# Reshaping a nanobody against a surface antigen domain

Our target was a surface antigen domain-containing protein from Oceanospirillales.

Target sequence: MMVSKLPANLLVVGVFSLTLSACSSVPSRSVSTPLYKMLTEQDTNLADDAARYALENLKTGTQLGWHNPESGNSGKVTPTATWFVEERDQYCRSYEEVIRIGKREQRYNDIACRNERGVWVSASS

Starting nanobody: DVQLVESGGGLVQPGGSLRLSCAASESISSYLFVAWYRQGPGEQRELVAVIVDGDYKYYADSVKGRFTISRDNAKNMVYLLMSNLRPEDTAVYYCNRNGRGPWGQGTQVTVSS

Computed backbone of the complex, before any changes:
Amino acid sequence: MMVSKLPANLLVVGVFSLTLSACSSVPSRSVSTPLYKMLTEQDTNLADDAARYALENLKTGTQLGWHNPESGNSGKVTPTATWFVEERDQYCRSYEEVIRIGKREQRYNDIACRNERGVWVSASS
Amino acid sequence: DVQLVESGGGLVQPGGSLRLSCAASESISSYLFVAWYRQGPGEQRELVAVIVDGDYKYYADSVKGRFTISRDNAKNMVYLLMSNLRPEDTAVYYCNRNGRGPWGQGTQVTVSS
């Protein structure tokens, strides 16, 4: 199953007696929708701003949080490594990102490099 | 989108070697970078090695000197050659173009005597 937008729900029914409650289900075993896809536009702007600031300014291991009082959502960014690509005259960093929505929390580890205009761009952009 | 499939894992004794493969379903020559990650039991997925489009390579301190990342654009493959393996290298290994997924099934590497 590919992911994109998928509900994590499911389930069904009943029975009994018969099914092994395996039902547990698995619910959905399934692949649940990644939290970063559930962020509002304002959440995403706050997260992007936090990531760019942290990658530009913070030492490895230093954490920066963001919080959206309108949605109640929050997150954190922590740079985890830095290296220089001499062939491209370019710094790259890895970083951990945490997204929290309600009681759910997911962690990601991504990589970004600073382009010649001074902007940190991740591989996915 | 792009799908990357890991293979080459297995059971090996400490000090042994394995080569992992990352097969792409399309040309990788335009990728900005490809990275290997690993996730041990109960642990968070961590970055292991990166190859950037100019064949520049980065390695986490824990594997530097023992692991080598490489790529073959003609075959659409990225490799991780792991030498002098230690029990701490036991993990599921994943390759990906970014740290967010979607993730493949990974390939299990188990280092034990």

Every structure and every verdict on binding here came from computation, not experiment.

## Round 1

We began with p.Val52Thr and p.Tyr58Phe, both in the binder's CDR2 loop (numbering is sequential along each chain). The starting nanobody had no reliable pose, so the old residues' contacts were unknown. For this variant, binding probably improved, and it became the best design so far.

Phe58 lay against target Ala81, while Thr52 just grazed target Trp83 and Val85. The binder now had a place on the target's strands, though we could not tell which replacement mattered.

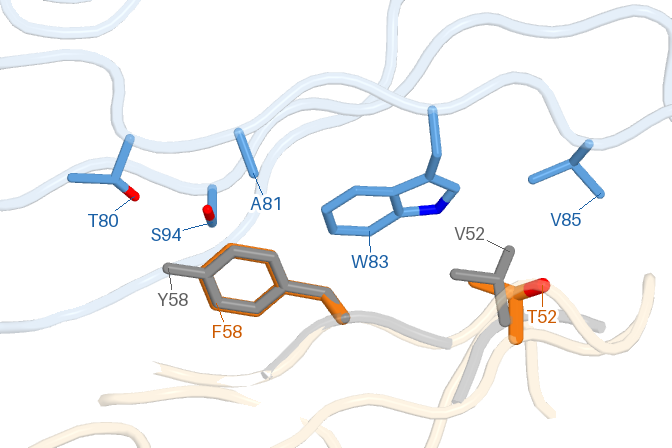
Here are p.Tyr58Phe and p.Val52Thr near target Ala81, Trp83 and Val85, with the old binder laid onto the new pose (old side chains gray, new orange, target blue). Dashes in these pictures mark polar contacts in a single prediction; the description keeps to bonds found in a majority of the models.

## Round 2

Next came p.Leu32Tyr in CDR1 and p.Tyr56Ser in CDR2. Leu32 had rested on target Arg88, and Tyr56 on target Trp83. Once these were made, the binder was predicted to grip far more tightly, and both were carried forward.

Tyr32 kept the Arg88 contact, reached target Cys113 and hydrogen-bonded to target Gln90. Ser56, Thr52 and the binder's Gly54 backbone all formed hydrogen bonds to target Glu87. Perhaps the small serine let the loop gather around that carboxylate while tyrosine supplied another anchor.

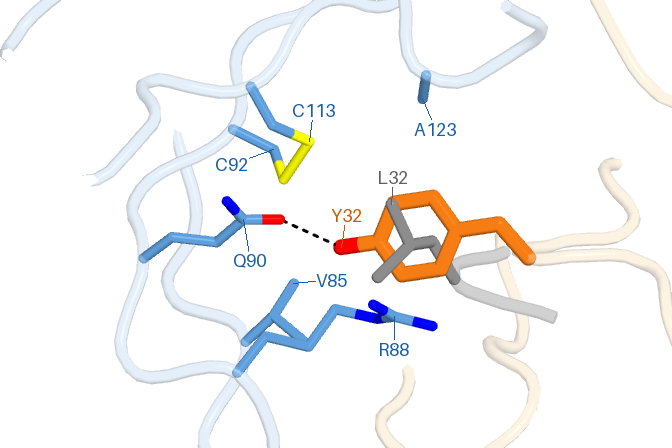
This is p.Leu32Tyr beside target Arg88, Gln90 and Cys113.

## Round 3

This round paired p.Ser56His with p.Gly99His in CDR3. Ser56 had hydrogen-bonded to target Glu87, and the Gly99 backbone to target Asp110. Now, when it came to this pair, predicted binding got far worse than for the best design so far, so neither stayed.

His56 found contacts with target Phe84, Val85 and Glu87, but His99 lost the backbone bond. Both sites may have been too tight for a ring.

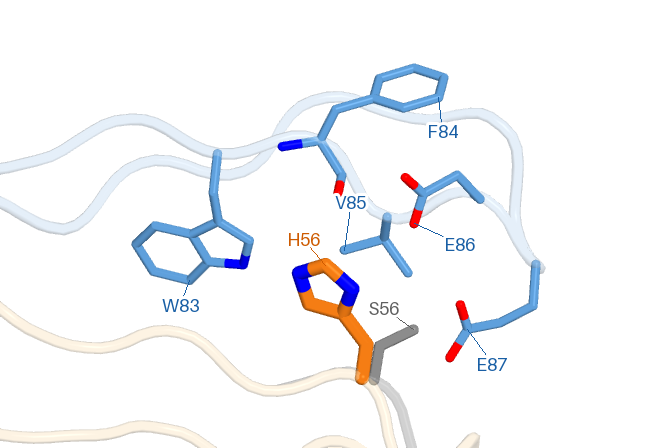
Here p.Ser56His appears with target Phe84, Val85 and Glu87.

## Round 4

Then came p.Thr52Gln and p.Asp53Gly in CDR2. Thr52 had touched target Val85 and bonded to Glu87; Asp53 had formed a salt bridge with target Arg88. For this variant, modelled binding deteriorated sharply, and it was dropped.

Gln52 hydrogen-bonded to target Trp83 instead, and Gly53 offered Arg88 no charge. Giving up the hold on the target's Glu87–Arg88 loop was the likely cost.

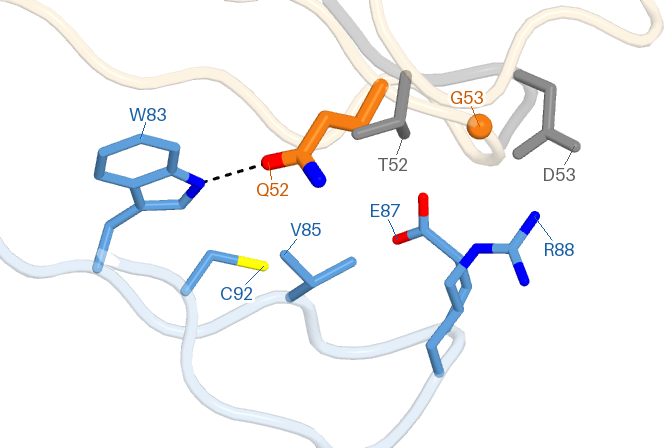
We see p.Thr52Gln and p.Asp53Gly near target Trp83, Glu87 and Arg88.

## Round 5

The replacements here were p.Phe33His in CDR1 and p.Ser56Ile. Phe33 had leaned on target Ile111 and Ala123, and Ser56 had bonded to target Glu87. With both made, the binder was expected to grip far more loosely, and neither was kept.

No dependable pose emerged. From chemistry alone, we might suspect a mismatch at each site: a polar ring facing nonpolar residues, and a hydrocarbon facing a carboxylate.

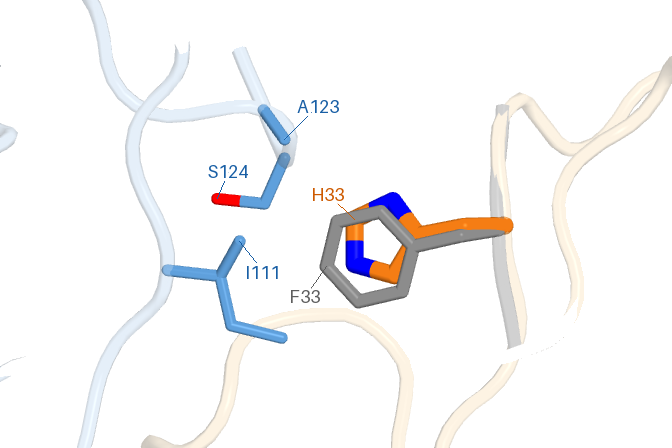
Laid onto the earlier pose, p.Phe33His appears by target Ile111, Ala123 and Ser124.

## Round 6

Back in CDR2, we had p.Asp55Tyr and p.Phe58Val. Asp55 had only brushed target Glu87, while Phe58 had covered target Ala81 and Trp83. When it came to these replacements, computed binding got much worse, and they were set aside.

Tyr55 remained peripheral, and Val58 kept Trp83 but lost Ala81. Binder Phe33 gained packing, yet Gly99 lost its backbone bond to target Asp110. Valine may have been a poorer partner for tryptophan than a flat ring.

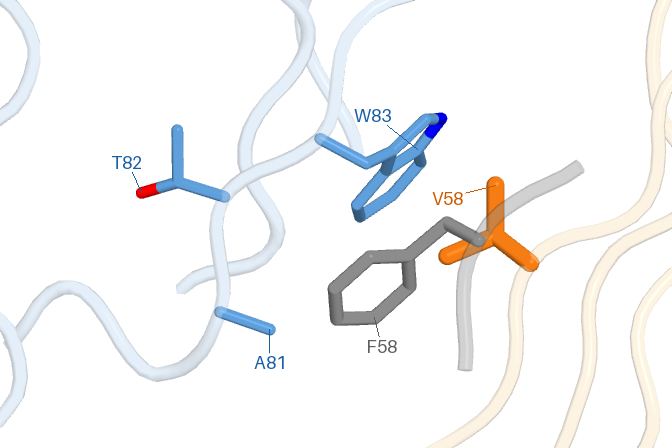
This view has p.Phe58Val next to target Ala81 and Trp83.

## Round 7

Next were p.Tyr32Ser and, in CDR2, p.Val50Leu. Tyr32 had engaged target Arg88, Gln90 and Cys113, and Val50 had sat against target Trp83. For this variant, binding was predicted to deteriorate, so it went no further.

Leu50 still met Trp83, but Ser32 made only a backbone hydrogen bond to Arg88. Serine's hydroxyl presumably could not reach Gln90, and there was no ring left to pack.

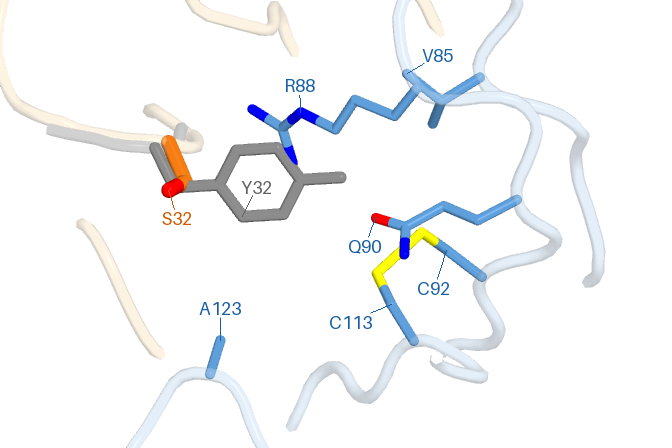
Here is p.Tyr32Ser with target Arg88, Gln90 and Cys113.

## Round 8

This round combined p.Tyr32Glu and p.Ser56Asn. The old residues had hydrogen-bonded to target Gln90 and Glu87, respectively. Once they were replaced, the modelled grip was far looser, and the best design so far stood.

The variant could not be placed with confidence, so contacts offered no explanation. A negative charge near target Arg88 might sound attractive, but it came at the expense of tyrosine's broad ring.

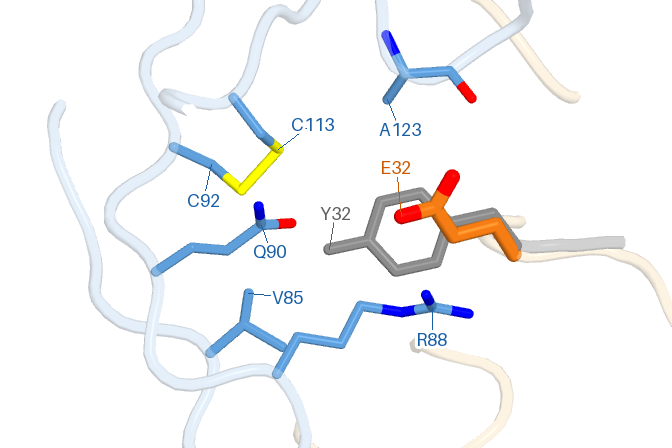
Overlaid on the earlier pose, p.Tyr32Glu is shown near target Arg88 and Gln90.

## Round 9

In CDR3 came p.Arg97Met and p.Arg100Tyr. Arg97 had scarcely reached target Ser124. Arg100 had packed against target Tyr36, Tyr108 and Asp110, hydrogen-bonded to Tyr95, and formed salt bridges with Glu97 and Asp110. Now, for this pair, predicted binding got far worse, and it was discarded.

Again there was no trustworthy pose. The loop had lost positive charge near an acidic patch, but this round alone could not tell us which arginine was missed.

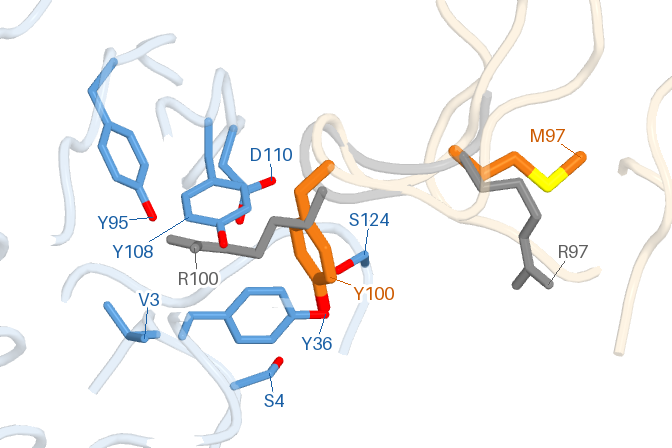
On the earlier pose, p.Arg100Tyr and p.Arg97Met appear with target Tyr36, Tyr108, Asp110 and Ser124.

## Round 10

Then we had p.Tyr32Asp and p.Arg100Ile. Tyr32 had lain by target Arg88 and Gln90, and Arg100 among the target's tyrosines and acids. For this variant, computed binding deteriorated greatly, and both replacements were dropped.

Neither new residue held a lasting contact, and the binder shifted position. Both side chains were probably too short to stand in for the old anchors.

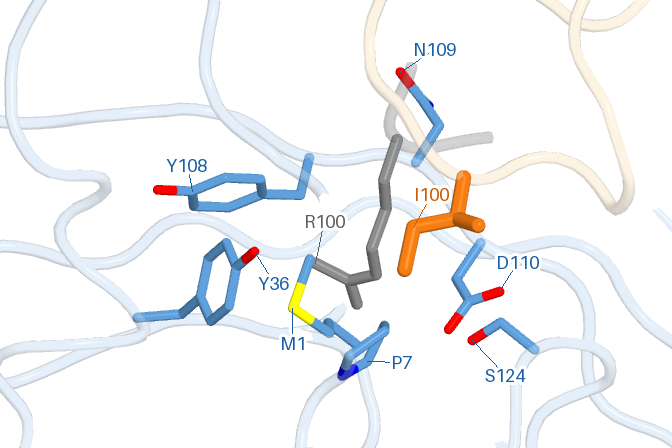
This is p.Arg100Ile with target Tyr36, Tyr108 and Asp110.

## Round 11

The next pair was p.Phe58His and p.Arg100Tyr. Phe58 had touched target Ala81 and Trp83, and Arg100 had bridged to target Glu97 and Asp110. Once these were made, the binder was predicted to grip more tightly, giving us a new best design so far.

His58 stayed on Trp83. Tyr100 packed against target Tyr36, Tyr108 and Asp110 and hydrogen-bonded to Tyr95 and Glu97, so the salt bridges appeared dispensable. Binder Arg97 gained a bond to the target's Ser124 backbone. Since round 9 also contained Tyr100, suspicion there shifted toward p.Arg97Met, although position 58 differed too.

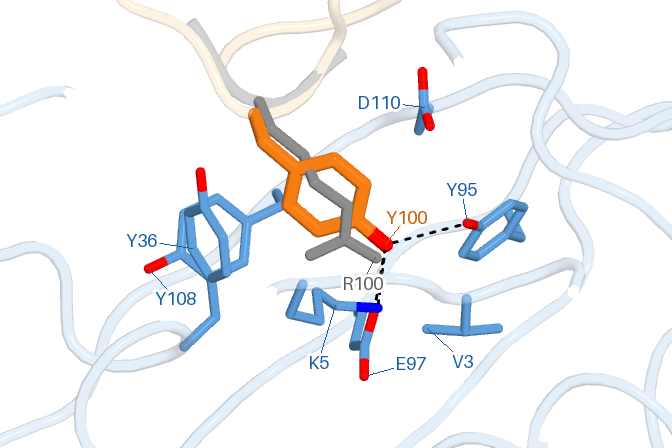
We see p.Arg100Tyr among target Tyr36, Tyr95, Glu97, Tyr108 and Asp110.

## Round 12

This round brought p.Asp53Gln and p.Ser56Ile. Asp53 had paired with target Arg88 while sitting near the like-charged Glu87, to which Ser56 had bonded. When it came to this variant, expected binding got far worse, and it was not retained.

No convincing pose was found. Any relief from repulsion was perhaps outweighed by removing both the salt bridge's acid and the serine hydroxyl.

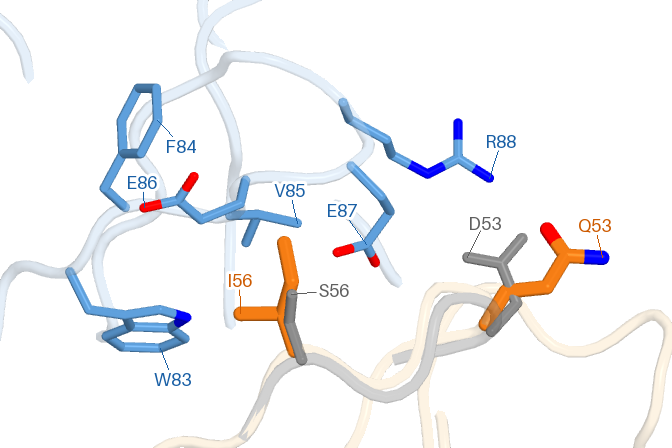
Placed on the earlier pose, p.Ser56Ile and p.Asp53Gln appear beside target Glu87 and Arg88.

## Round 13

The same positions then received p.Asp53Ser and p.Ser56Thr, replacing the partners of target Arg88 and Glu87. For this variant, predicted binding deteriorated steeply, so neither was adopted.

Thr56 preserved the Glu87 bond and added packing against target Val85, whereas Ser53 lost the salt bridge. That pointed toward the missing acid, though binder Tyr100 also lost its bond to target Tyr95.

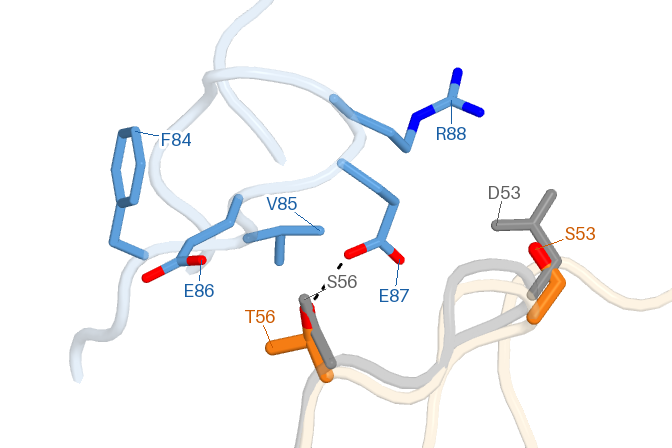
Here are p.Ser56Thr and p.Asp53Ser near target Val85, Glu87 and Arg88.

## Round 14

Next came p.Phe33Thr and p.Arg97Tyr. Phe33 had rested on target Ile111, Ala123 and Ser124, and Arg97 had bonded to that serine's backbone. With both made, the computed grip was much looser, and the pair was left behind.

The binder's placement was uncertain. Both old residues had faced the target's C-terminal end, so support there may have given way.

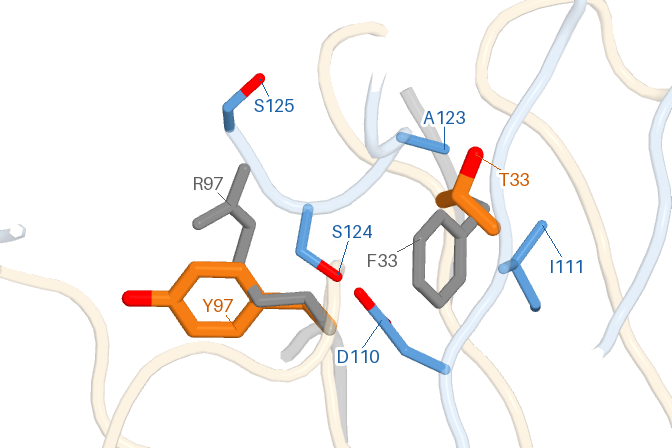
Superimposed on the earlier pose, p.Phe33Thr and p.Arg97Tyr are shown with target Ile111, Ala123 and Ser124.

## Round 15

Here p.Phe33Thr was paired with p.Val50Ala. Both old residues had touched target Ile111, and Val50 also met target Trp83. Now, with this combination, modelled binding got far worse, and the best design so far was unchanged.

We had no reliable pose to inspect. Shrinking both side chains plausibly left the target's hydrophobic surface poorly covered.

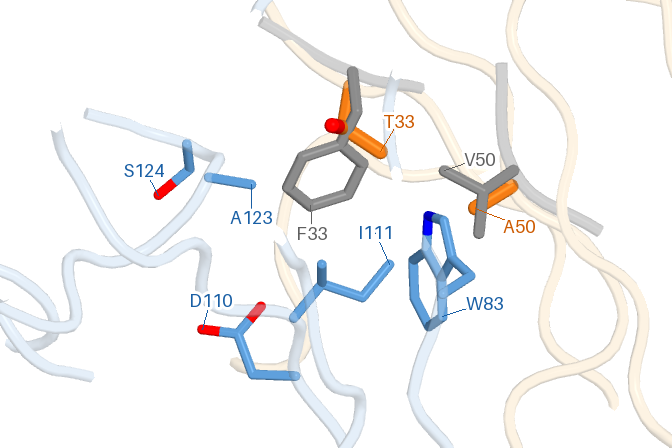
This view shows p.Phe33Thr and p.Val50Ala with target Trp83, Ile111 and Ala123.

## Round 16

Then came the neighbours p.Asp53Glu and p.Gly54Arg. Asp53 had bridged to target Arg88, and the Gly54 backbone had bonded to target Glu87. For this variant, binding was expected to deteriorate, and it was dropped.

Glu53 kept the salt bridge, but Arg54 lay against Glu87 without the backbone bond, and binder Thr52 left target Val85. Glycine may have permitted a loop shape that arginine disturbed.

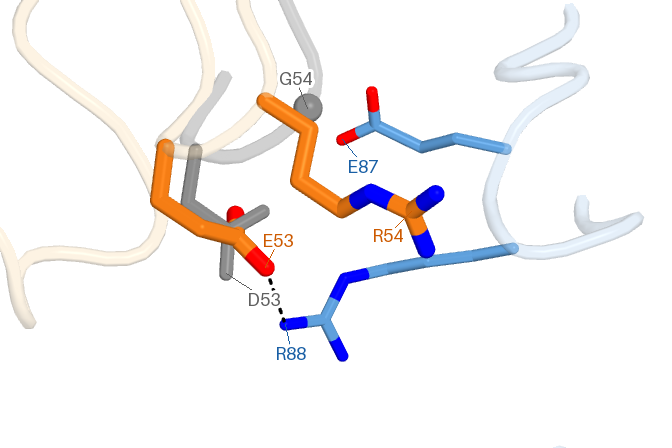
We see p.Asp53Glu and p.Gly54Arg beside target Glu87 and Arg88.

## Round 17

In CDR1, we had p.Tyr32Arg and p.Phe33Tyr. Tyr32 had contacted target Arg88, Gln90, Cys113 and Ala123; Phe33 had touched target Ile111, Ala123 and Ser124. Once these were replaced, the binder was predicted to grip far more loosely, so neither replacement stayed.

Arg32 lost the Gln90 bond and put a positive charge beside Arg88. Tyr33 added a bond to target Asp110, but binder Arg97 and Asn98 lost their holds on Ser124. Repulsion and lost contacts likely outweighed the new bond.

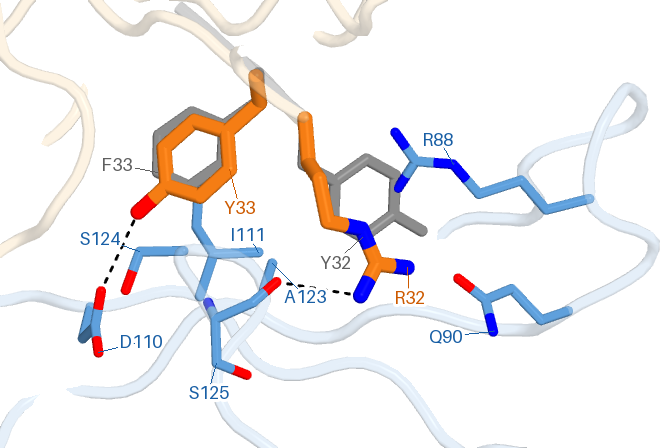
Here p.Tyr32Arg and p.Phe33Tyr appear with target Arg88, Gln90, Asp110 and Ile111.

## Round 18

The next replacements were p.Phe33Ile and p.Asp55Gly. Phe33 had covered target Ile111, Ala123 and Ser124, while Asp55 had skimmed target Glu87. When it came to this pair, predicted binding got better, and both were carried forward.

Ile33 packed only against Ala123, and Gly55 stayed marginal, but binder Tyr32 gained packing against target Gln90, as did Arg97 against target Ser124. A smaller, still hydrophobic residue may have let its neighbours settle closer, or removing an acid near Glu87 may have helped.

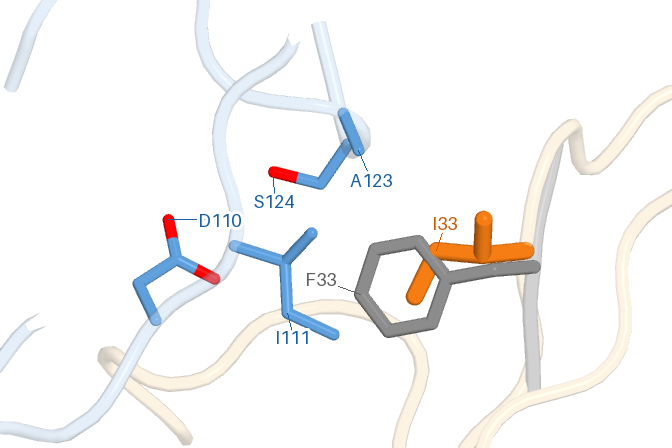
This is p.Phe33Ile near target Ile111, Ala123 and Ser124.

## Round 19

This round paired p.Arg97Thr with p.Tyr100Met. Arg97 had held target Ser124; Tyr100 had packed against target Met1, Tyr36, Tyr108 and Asp110 and bonded to Tyr95 and Glu97. For this variant, modelled binding deteriorated sharply, and it was set aside.

Thr97 hardly reached Ser124. Met100 retained much of the packing but neither hydrogen bond, suggesting that filling this site was not enough.

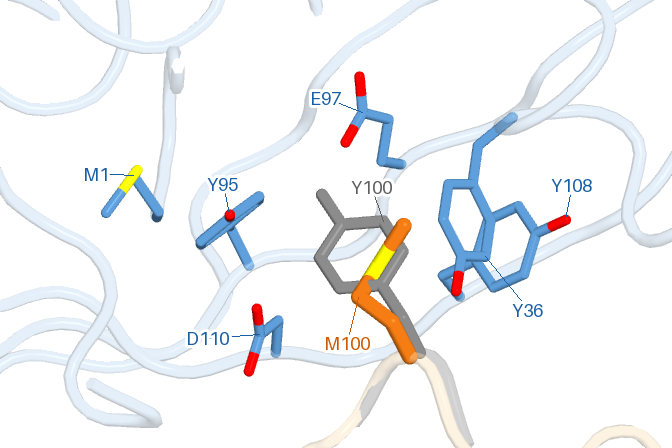
Here is p.Tyr100Met among target Tyr36, Tyr95, Glu97 and Tyr108.

## What the predictions favored

The overall best design came from round 18, with predicted binding far better than at the start. It carried p.Leu32Tyr, p.Phe33Ile, p.Val52Thr, p.Asp55Gly, p.Tyr56Ser, p.Tyr58His and p.Arg100Tyr.

Final nanobody: DVQLVESGGGLVQPGGSLRLSCAASESISSYYIVAWYRQGPGEQRELVAVITDGGSKHYADSVKGRFTISRDNAKNMVYLLMSNLRPEDTAVYYCNRNGYGPWGQGTQVTVSS

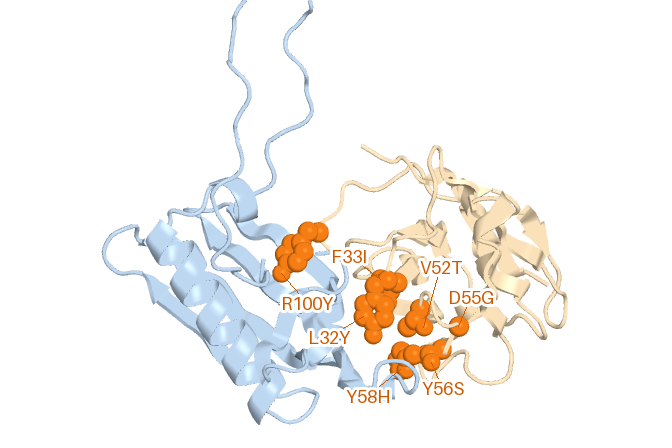
The whole final complex has the target in pale blue, the binder in pale orange, and side chains that differ from the start as orange spheres.

So what did this target want? Replacements always came in pairs, so each preference remained an inference. The predictions favored tyrosines at binder positions 32 and 100, combining broad packing with hydrogen bonds. Around target Glu87 and Arg88, they favored a compact CDR2, with small hydroxyl side chains at 52 and 56, an acid at 53, and glycine at 54 and perhaps 55.

They also favored hydrophobic residues at binder positions 33 and 50, a ring at 58 against target Trp83, and arginine at 97 reaching target Ser124. Binder Gly99 and the framework residues Tyr37, Gln44, Arg45 and Leu47 lined the target strand from Arg107 to Ile111.

The things to avoid, on these predictions, were short or charged residues at binder position 32, polar ones at 33, neutral ones at 53, extra bulk at 54, 56 or 99, and a side chain at 100 that could pack but not hydrogen-bond.